Mutating a nanobody against 6-carboxy-5,6,7,8-tetrahydropterin synthase

The target is 6-carboxy-5,6,7,8-tetrahydropterin synthase from the Terrabacteria group.

Target sequence: MYQLVVQVSFCGAHFLRDYEGPCANLHGHNYRVEARVSGSQLDGSGMLVDFKRVKQLLEDIVCPFDHRVTNEVPPFDEMNPTAENMARFVYGRLTEAVRPLGLKVDSVGIWETEKYGAFYSPGE

Starting nanobody, numbered sequentially rather than by an antibody scheme: EVQLVESGGGLVQAGESLRLSCAASGSIYNALEIGWYRQPPGKQREGVAAIDVFDEIDYAESVKGRFAISKANAKNTVYLQMNSLRPEDTAVYYCKVRLRRRDYWGQGTQVTVSS

Computed backbone of the complex, before any changes:
Amino acid sequence: MYQLVVQVSFCGAHFLRDYEGPCANLHGHNYRVEARVSGSQLDGSGMLVDFKRVKQLLEDIVCPFDHRVTNEVPPFDEMNPTAENMARFVYGRLTEAVRPLGLKVDSVGIWETEKYGAFYSPGE
Amino acid sequence: EVQLVESGGGLVQAGESLRLSCAASGSIYNALEIGWYRQPPGKQREGVAAIDVFDEIDYAESVKGRFAISKANAKNTVYLQMNSLRPEDTAVYYCKVRLRRRDYWGQGTQVTVSS
């Protein structure tokens, strides 16, 4: 079993609805998005998959949020754009995108700062 | 602006199957929820099946194990596979999409199940 780690970044702003604290006000983040992808079968070049291909899929998923107020981008126009919700959203979209490649997404992390991130992986 | 068009309804015998389709005029990929509702004759519209943005599926108890919702994102289409149909499944079936803080409804397709 091999696991690859791919990271992309984007800039966005958001606020949290129904929350008491500074995060209820519009504020910005330089997000770092981390995906862990696994599989067992290497290709003829000894790679599970080209990193650039997974990176491009991940970039395409987060592109709608880049330089945007996340609260304006569905589904976050109704759902709070917490790191947890964003991680689960990106997880589902990347899982669909890599399925034709025979790969599994193990987790997705969303980092709002250099020190703190939220990760999503399916239960267990 | 999303327009929804249901198809696949008709008259069938009890125990038979139908597959409903709902074609959307635009992308429904990031909809918060997509679902099927039905309105039996003389009754209020009721939920049948729903799939949310996290791919969580919920069914009305009366259809569990008989109906299956699915979607084809590349085709902007949602399906309802209805198996083991019963006369009480007779209704106008509607597709609904929750997107951009609005509910979009189709015009409905009639399903009639005879005994």

Every structure and every effect on binding described here is a computer prediction, not a measurement.

1. Q: In the binder's CDR3, R100 rests on target P74, while R101 lies against target E78, hydrogen-bonds to the D77 backbone and sits near the like-charged R17. Do R100I and R101E leave affinity intact? A: No, predicted affinity drops sharply, and the starting design remains the parent sequence. The variant cannot be placed reliably on the target. A glutamate beside the target's acidic D77 and E78 may be repelled, though either mutation could be responsible.

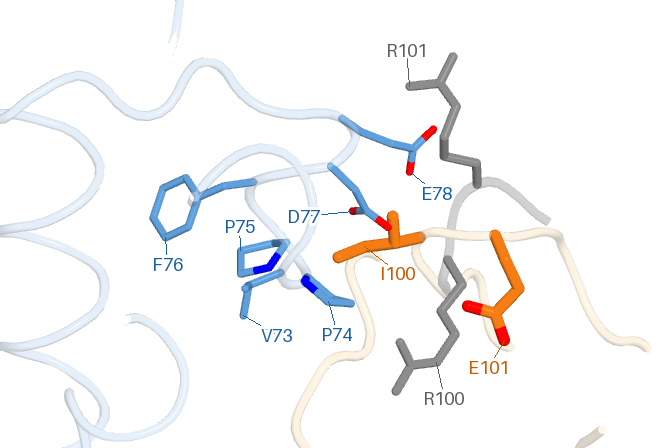
R100I and R101E laid onto the parent's pose near target P74, D77 and E78, with old side chains gray, new ones orange and target residues blue. The close-ups each come from a single predicted structure, whose polar contacts are dashed; some don't hold up in repeat predictions, and the text doesn't count them.

2. Q: Binder L32, in CDR1, touches target E78. Suppose someone swaps in L32Y: is that an upgrade for binding? A: No, the prediction is more of a wash, and the parent keeps L32. The tyrosine maintains the contact with target E78 and also reaches M79. There seems to be room for a ring here, but the added contact brings no clear benefit.

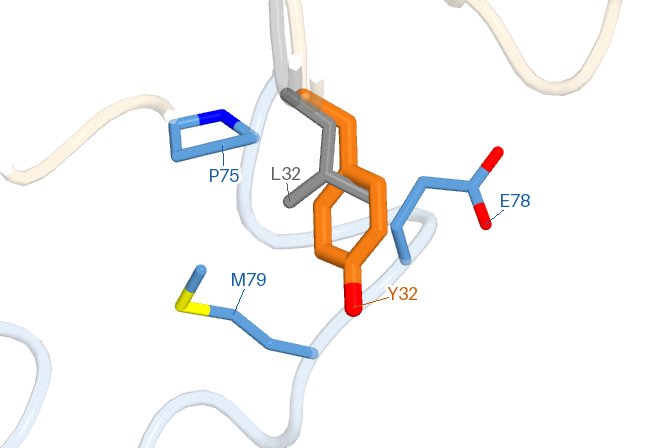
L32Y beside target P75, E78 and M79.

3. Q: In the binder's CDR2, V53 sits against target P75 and F89, and F54 against target M79, R88 and F89. Is the variant with V53A and F54L an improvement or a regression? A: A predicted improvement, and it becomes the parent sequence. A53 keeps target P75, L54 adds target N85, and their backbones hydrogen-bond to target R93 and R88, respectively. Binder N30 trades its contacts with target F89 and R93 for a hydrogen bond to the P74 backbone. In the framework, N73 gains a backbone hydrogen bond to target E96, while K71 nears the like charge of target R93. Smaller side chains may let the loop settle closer, but neither mutation can be credited alone.

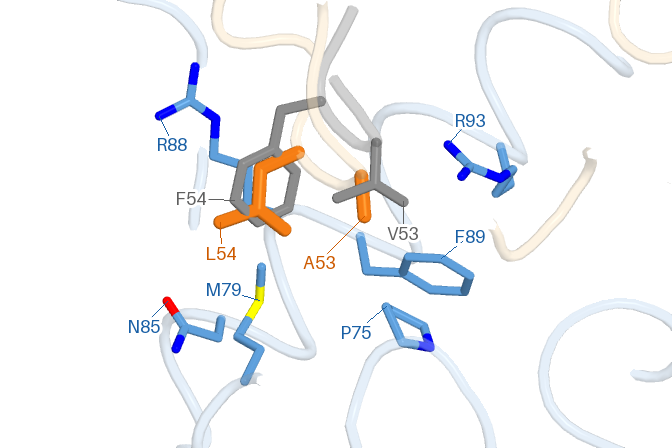
V53A and F54L among target P75, M79, N85, R88, F89 and R93.

4. Q: Binder N30, in CDR1, touches target P74 and bonds to its backbone, and binder E56, in CDR2, forms a salt bridge with target R88. What consequence do N30H and E56Y have for binding? A: Predicted binding becomes much weaker, so the parent stands. No trustworthy complex emerges. Tyrosine cannot supply the charge for the salt bridge, and histidine may not reproduce the asparagine's hydrogen bond.

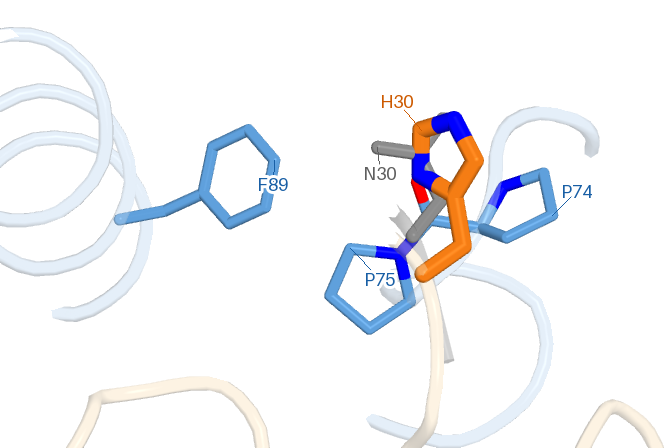
N30H near target P74, P75 and F89.

5. Q: Binder E56 lies along target R88 as well as pairing with its charge, and binder R101 now touches target E78 and makes a backbone hydrogen bond with it. Could E56D and R101E cost the binder some grip? A: Yes, the modelled grip loosens, and neither is kept. The shorter D56 retains the salt bridge but loses the packing. E101 preserves the contacts with target E78 but brings negative charge close to target D77. Either effect could explain the decline.

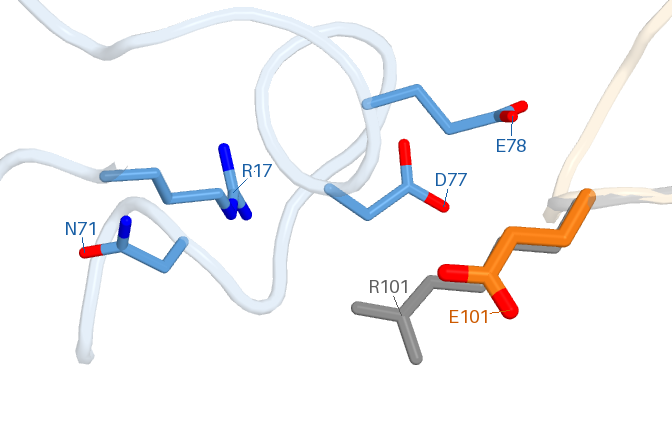
R101E with target R17, N71, D77 and E78.

6. Q: Binder D55, in CDR2, only grazes target R88, G92 and R93. Does D55G leave affinity intact? A: No, computed affinity falls steeply, and D55 stays. The variant's position on the target is uncertain, and such light contacts do not explain so large a loss. Glycine may make the loop too flexible, or the aspartate's charge may help at a distance near the target's arginines.

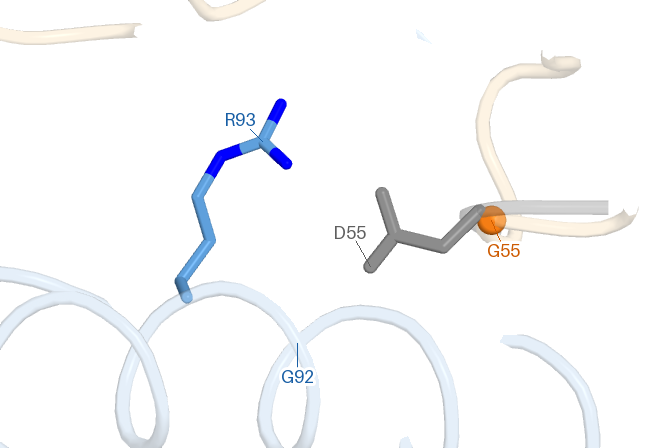
D55G next to target G92 and R93.

7. Q: Binder N30 bonds to the backbone of target P74, and binder L54 nestles among target M79, N85, R88 and F89. Suppose N30D and L54M go in: is that an upgrade? A: No, it is a large predicted downgrade, and both are discarded. No binding arrangement is convincing. Aspartate's side chain cannot donate a hydrogen bond as asparagine's does, and flexible methionine may fit less snugly than leucine, but this step cannot separate the two.

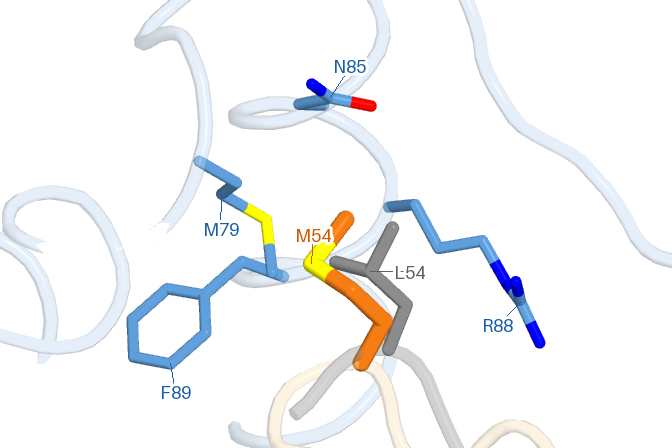
L54M among target M79, N85, R88 and F89.

8. Q: Binder Y29, in CDR1, leans on target R93 and hydrogen-bonds to it through the backbone. For binding, is Y29W an improvement or a regression over the parent sequence? A: An improvement in the prediction, and W29 is carried forward. Tryptophan keeps those interactions and extends to target P64 and F89, while binder D55 gains a salt bridge with target R93. The single mutation earns the credit, plausibly through wider nonpolar contact, the new charge pair, or both.

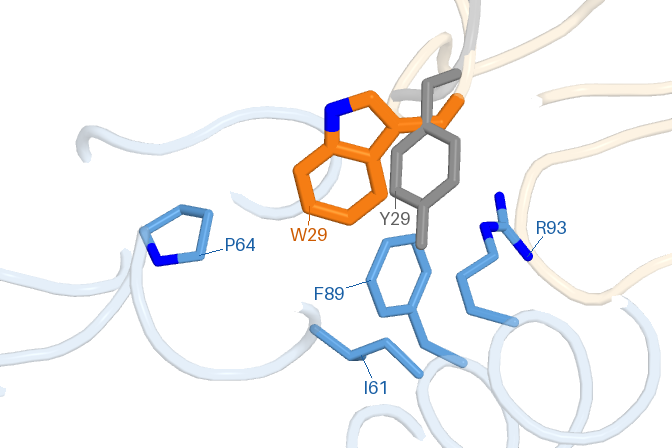
Y29W with target I61, P64, F89 and R93.

9. Q: Binder L32 now meets target E78 and M79, while binder R100 merely brushes target P74 and D77. What do L32I and R100L do to binding? A: It is predicted to become far weaker, and the parent is unchanged. There is no dependable structure to explain why. Isoleucine branches close to the backbone and may fit poorly, or losing the arginine may reduce attraction to an acidic stretch of the target.

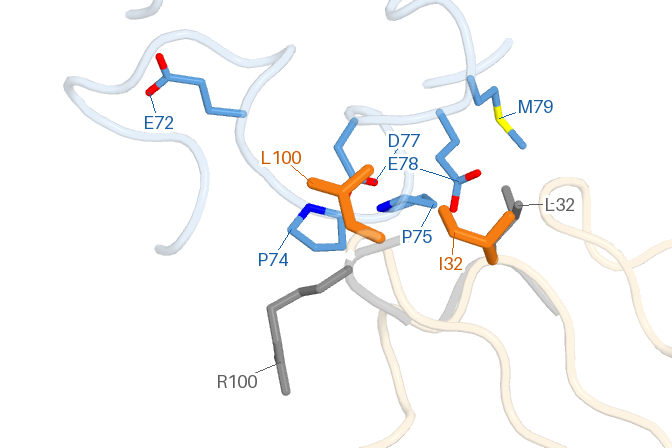
L32I and R100L laid onto the parent's pose near target P74, D77, E78 and M79.

10. Q: Binder N30 holds the backbone of target P74, and binder A53 touches target P75 and F89 while its backbone bonds to target R93. Could N30S and A53T loosen the binder's grip? A: Yes, the predicted grip loosens greatly, so neither is adopted. The binding geometry is left unresolved. Serine may be too short to reach the target backbone, and branched threonine may crowd the space where alanine sits.

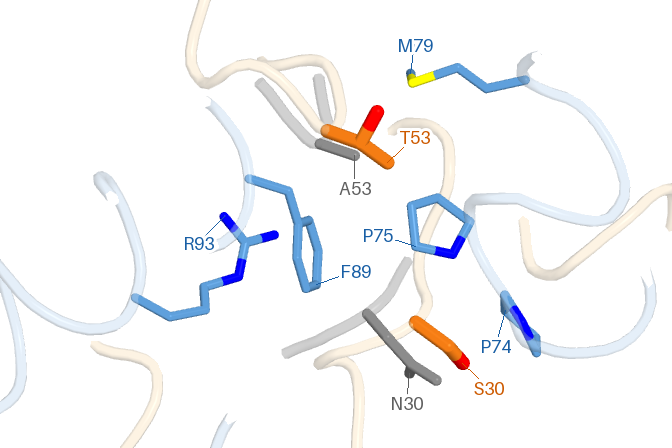
N30S and A53T overlaid on the parent's pose beside target P74, P75, F89 and R93.

11. Q: Binder N30 hydrogen-bonds to target P74, and binder L54 contacts target M79, N85, R88 and F89, with a backbone bond to R88. Does affinity survive N30L and L54F intact? A: No, expected affinity drops a long way, and the parent is retained. L30 touches target P64, P74 and F89, and F54 keeps the leucine's neighbours, but the hydrogen bonds at both positions vanish. Binder W29 and R100 gain packing with target I61 and P74, respectively, while binder L32 loses target M79. The extra nonpolar contact apparently fails to repay what is lost.

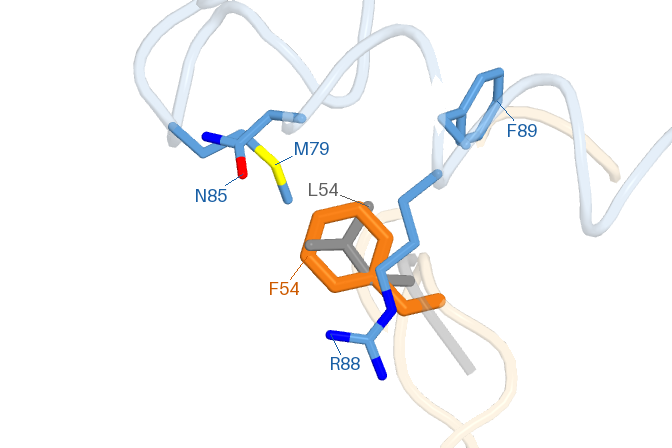
L54F surrounded by target M79, N85, R88 and F89.

12. Q: Binder N30 sits on target P74, and binder R98, in CDR3, forms a salt bridge with target E78. Suppose someone introduces N30Y and R98Y: is that an upgrade? A: No, it is a severe computed downgrade, and the pair is set aside. Y30 bonds to the backbone of target I61 and lies against P64, F65, P74 and F89, while binder W29 loses target P64 and F89. Y98 touches and hydrogen-bonds to target E78 but carries no charge. Losing that salt bridge may be the cost, even though binder R101 forms its own with target E78.

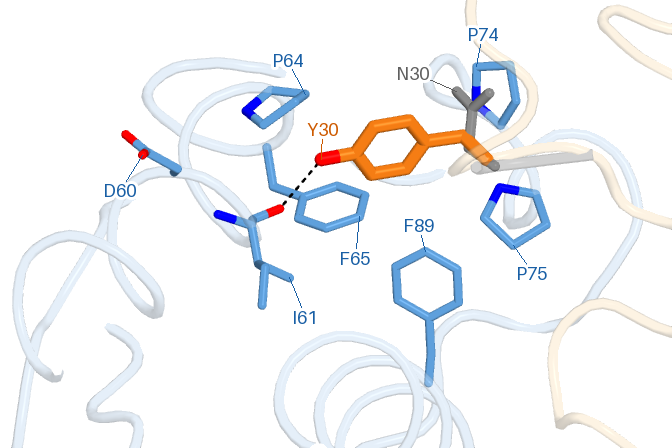
N30Y among target I61, P64, F65, P74 and F89.

13. Q: Binder W29 covers target P64, F89 and R93, and binder A53 fits against target P75 and F89. Is the variant with W29V and A53E an improvement or a regression? A: A large predicted regression, which leaves the parent in place. The variant finds no well-defined seat on the target. Valine probably gives up much of the tryptophan's reach, and glutamate would push a charge against nonpolar residues.

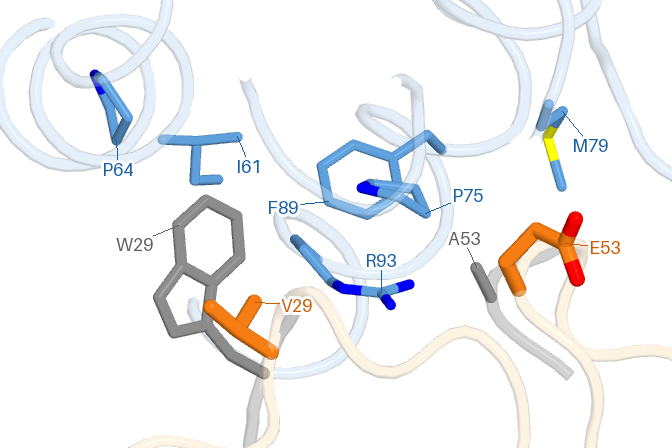
W29V and A53E laid onto the parent's pose near target P64, P75, F89 and R93.

14. Q: Binder A31, in CDR1, makes only glancing contact with target P75, while binder A53 rests on target P75 and F89. What consequence do A31I and A53Q have? A: Modelled binding becomes far weaker, and both alanines stay. The new contacts cannot be assigned with confidence. Both mutations add bulk near the same target proline, so crowding is a reasonable guess.

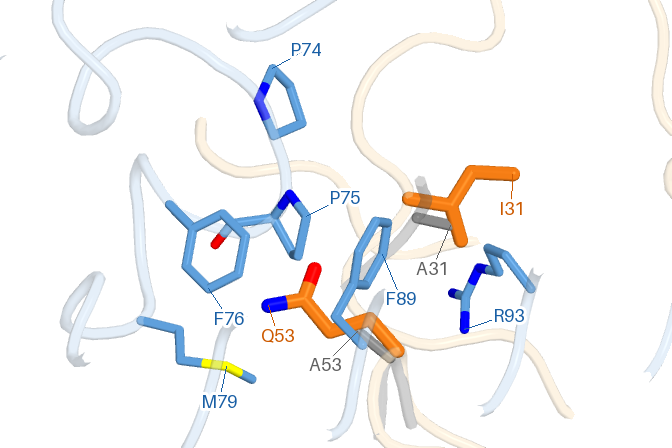
A31I and A53Q overlaid on the parent's pose around target P74, P75, M79 and F89.

15. Q: Binder N30 bonds to the backbone of target P74, and binder L32 touches target E78 and M79. Could N30Y and L32Y cost the binder some grip? A: No, the predicted grip tightens, and this becomes the parent sequence. Y30 again bonds to the backbone of target I61 and meets P64, F65, P74 and F89, as binder W29 gives up target P64 and F89. Y32 keeps the leucine's partners, and binder R98 and R101 gain packing with target E78 and D77, respectively. Since L32Y is neutral in step 2, Y30 plausibly contributes by combining a ring with a hydrogen bond, though it is not tested alone. That also casts suspicion on R98Y in step 12.

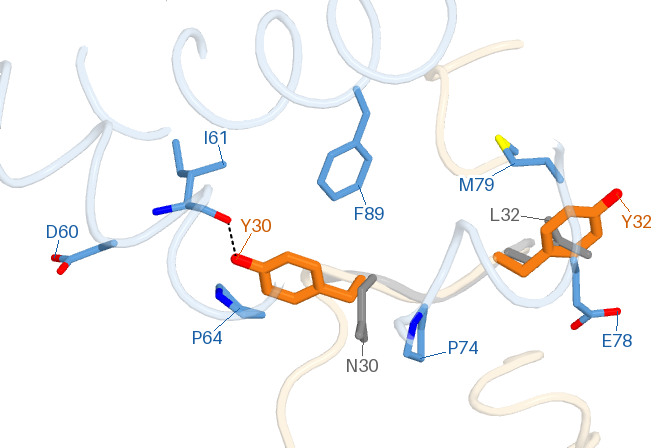
N30Y and L32Y with target I61, P64, P74, E78, M79 and F89.

16. Q: Binder Y32 lies against target E78 and M79, and binder D55 forms a salt bridge with target R93. Do Y32W and D55L leave affinity intact? A: No, predicted affinity drops heavily, and neither is carried forward. W32 keeps the same neighbours, while L55 exchanges the salt bridge for contact with target G92, R93 and E96. Binder A53 loses target F89, and binder L54 loses target N85 and its backbone bond to target R88. The disturbance to CDR2 seems to outweigh binder W29 reaching target I61 and binder K71 pairing with target E96.

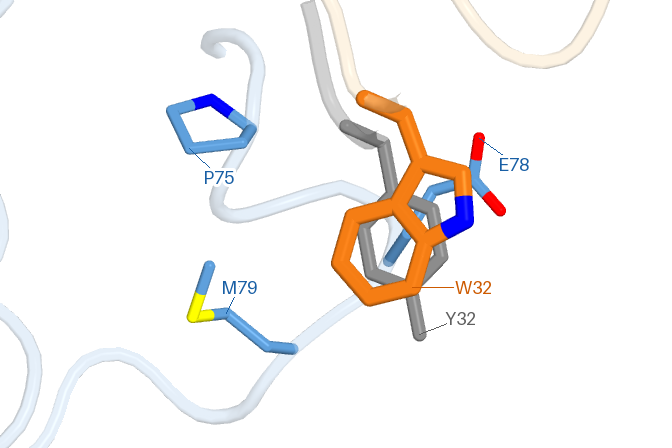
Y32W beside target P75, E78 and M79.

17. Q: Binder A53 touches target P75 and F89, and binder E56 pairs with the charge of target R88. Suppose A53L and E56Y are swapped in: is that an upgrade? A: No, a major downgrade is predicted, and the parent stands. The complex is too uncertain to read contacts from. As in step 4, E56Y removes a charge partner for the target's arginine, and leucine may also be too large for position 53.

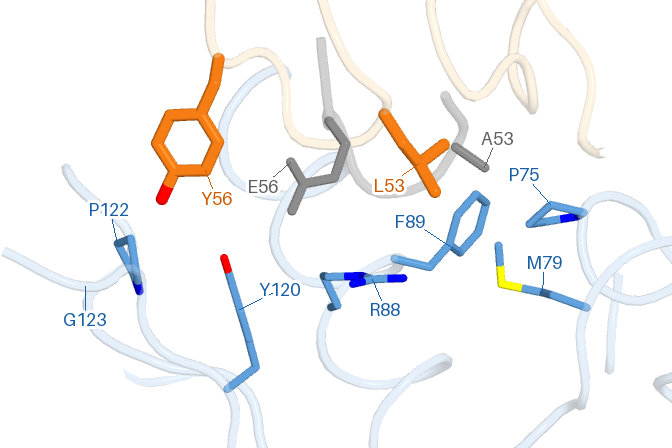
A53L and E56Y with target P75, M79, R88 and F89.

18. Q: Binder L54 sits among target M79, N85, R88 and F89, and binder R101 touches target D77 and E78, bonding to the D77 backbone. Is the variant with L54W and R101K an improvement or a regression? A: A steep regression in computed binding, so the parent is kept. No reliable placement is found. Tryptophan may overfill the leucine's site, while lysine preserves the charge but may miss arginine's hydrogen-bonding geometry.

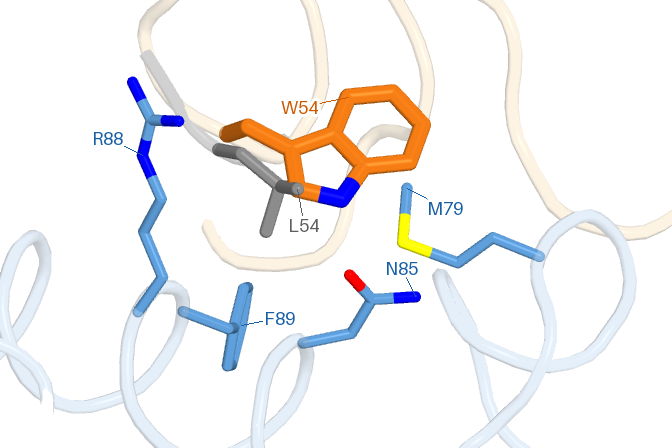
L54W laid onto the parent's pose among target M79, N85, R88 and F89.

19. Q: Binder W29 leans on target R93, and binder L54 contacts target M79, N85, R88 and F89. How do W29D and L54D affect binding? A: Predicted binding becomes much weaker, and both are rejected. The modelled complex is unreliable. Although each aspartate would lie near a target arginine, these positions probably depend on nonpolar surface that a short, charged side chain cannot provide.

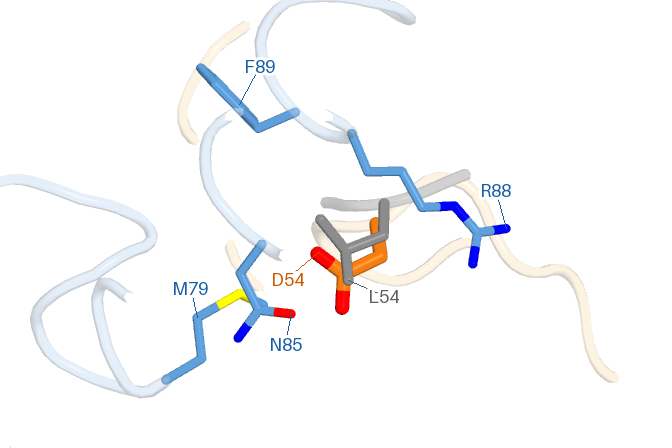
L54D overlaid on the parent's pose among target M79, N85, R88 and F89.

The best design overall comes from step 15. It carries Y29W, N30Y, L32Y, V53A and F54L, is predicted to bind far better than the starting nanobody, and has a confidently modelled interface.

Final sequence: EVQLVESGGGLVQAGESLRLSCAASGSIWYAYEIGWYRQPPGKQREGVAAIDALDEIDYAESVKGRFAISKANAKNTVYLQMNSLRPEDTAVYYCKVRLRRRDYWGQGTQVTVSS

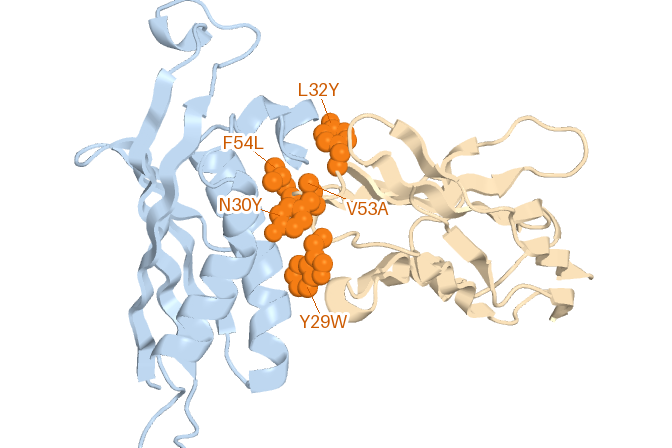
The whole final complex, with the target pale blue, the binder pale orange and the side chains that differ from the start as orange spheres.

So what does this target want from a binder? In CDR1, the predictions favor aromatic residues. Tryptophan at 29 lies on target R93, and tyrosine at 30 covers the nonpolar patch of target P64, F65, P74 and F89 while bonding to the I61 backbone. Tyrosine at 32 accompanies them over target E78 and M79, although it makes little difference when introduced alone.

In CDR2, the predictions favor a small alanine at 53 together with a medium-sized leucine at 54, a pairing whose backbone reaches target R93 and R88. The binder's acidic D55 and E56 form salt bridges with those same arginines. In CDR3, the favored design keeps its arginines, with R98 and R101 facing the acidic patch of target D77 and E78, and L99 and R100 resting on target P74. Framework residues N73 and A74 add hydrogen bonds to target E96.

The predictions argue against glycine at binder position 55. They also disfavor variants that enlarge A53 or L54, shrink W29, remove the acids at 55 and 56, or take positive charge from CDR3, though these warnings come from paired mutations and are less certain for any one position. Overall, they favor added packing when it comes with hydrogen bonds and leaves the charge pairs in place.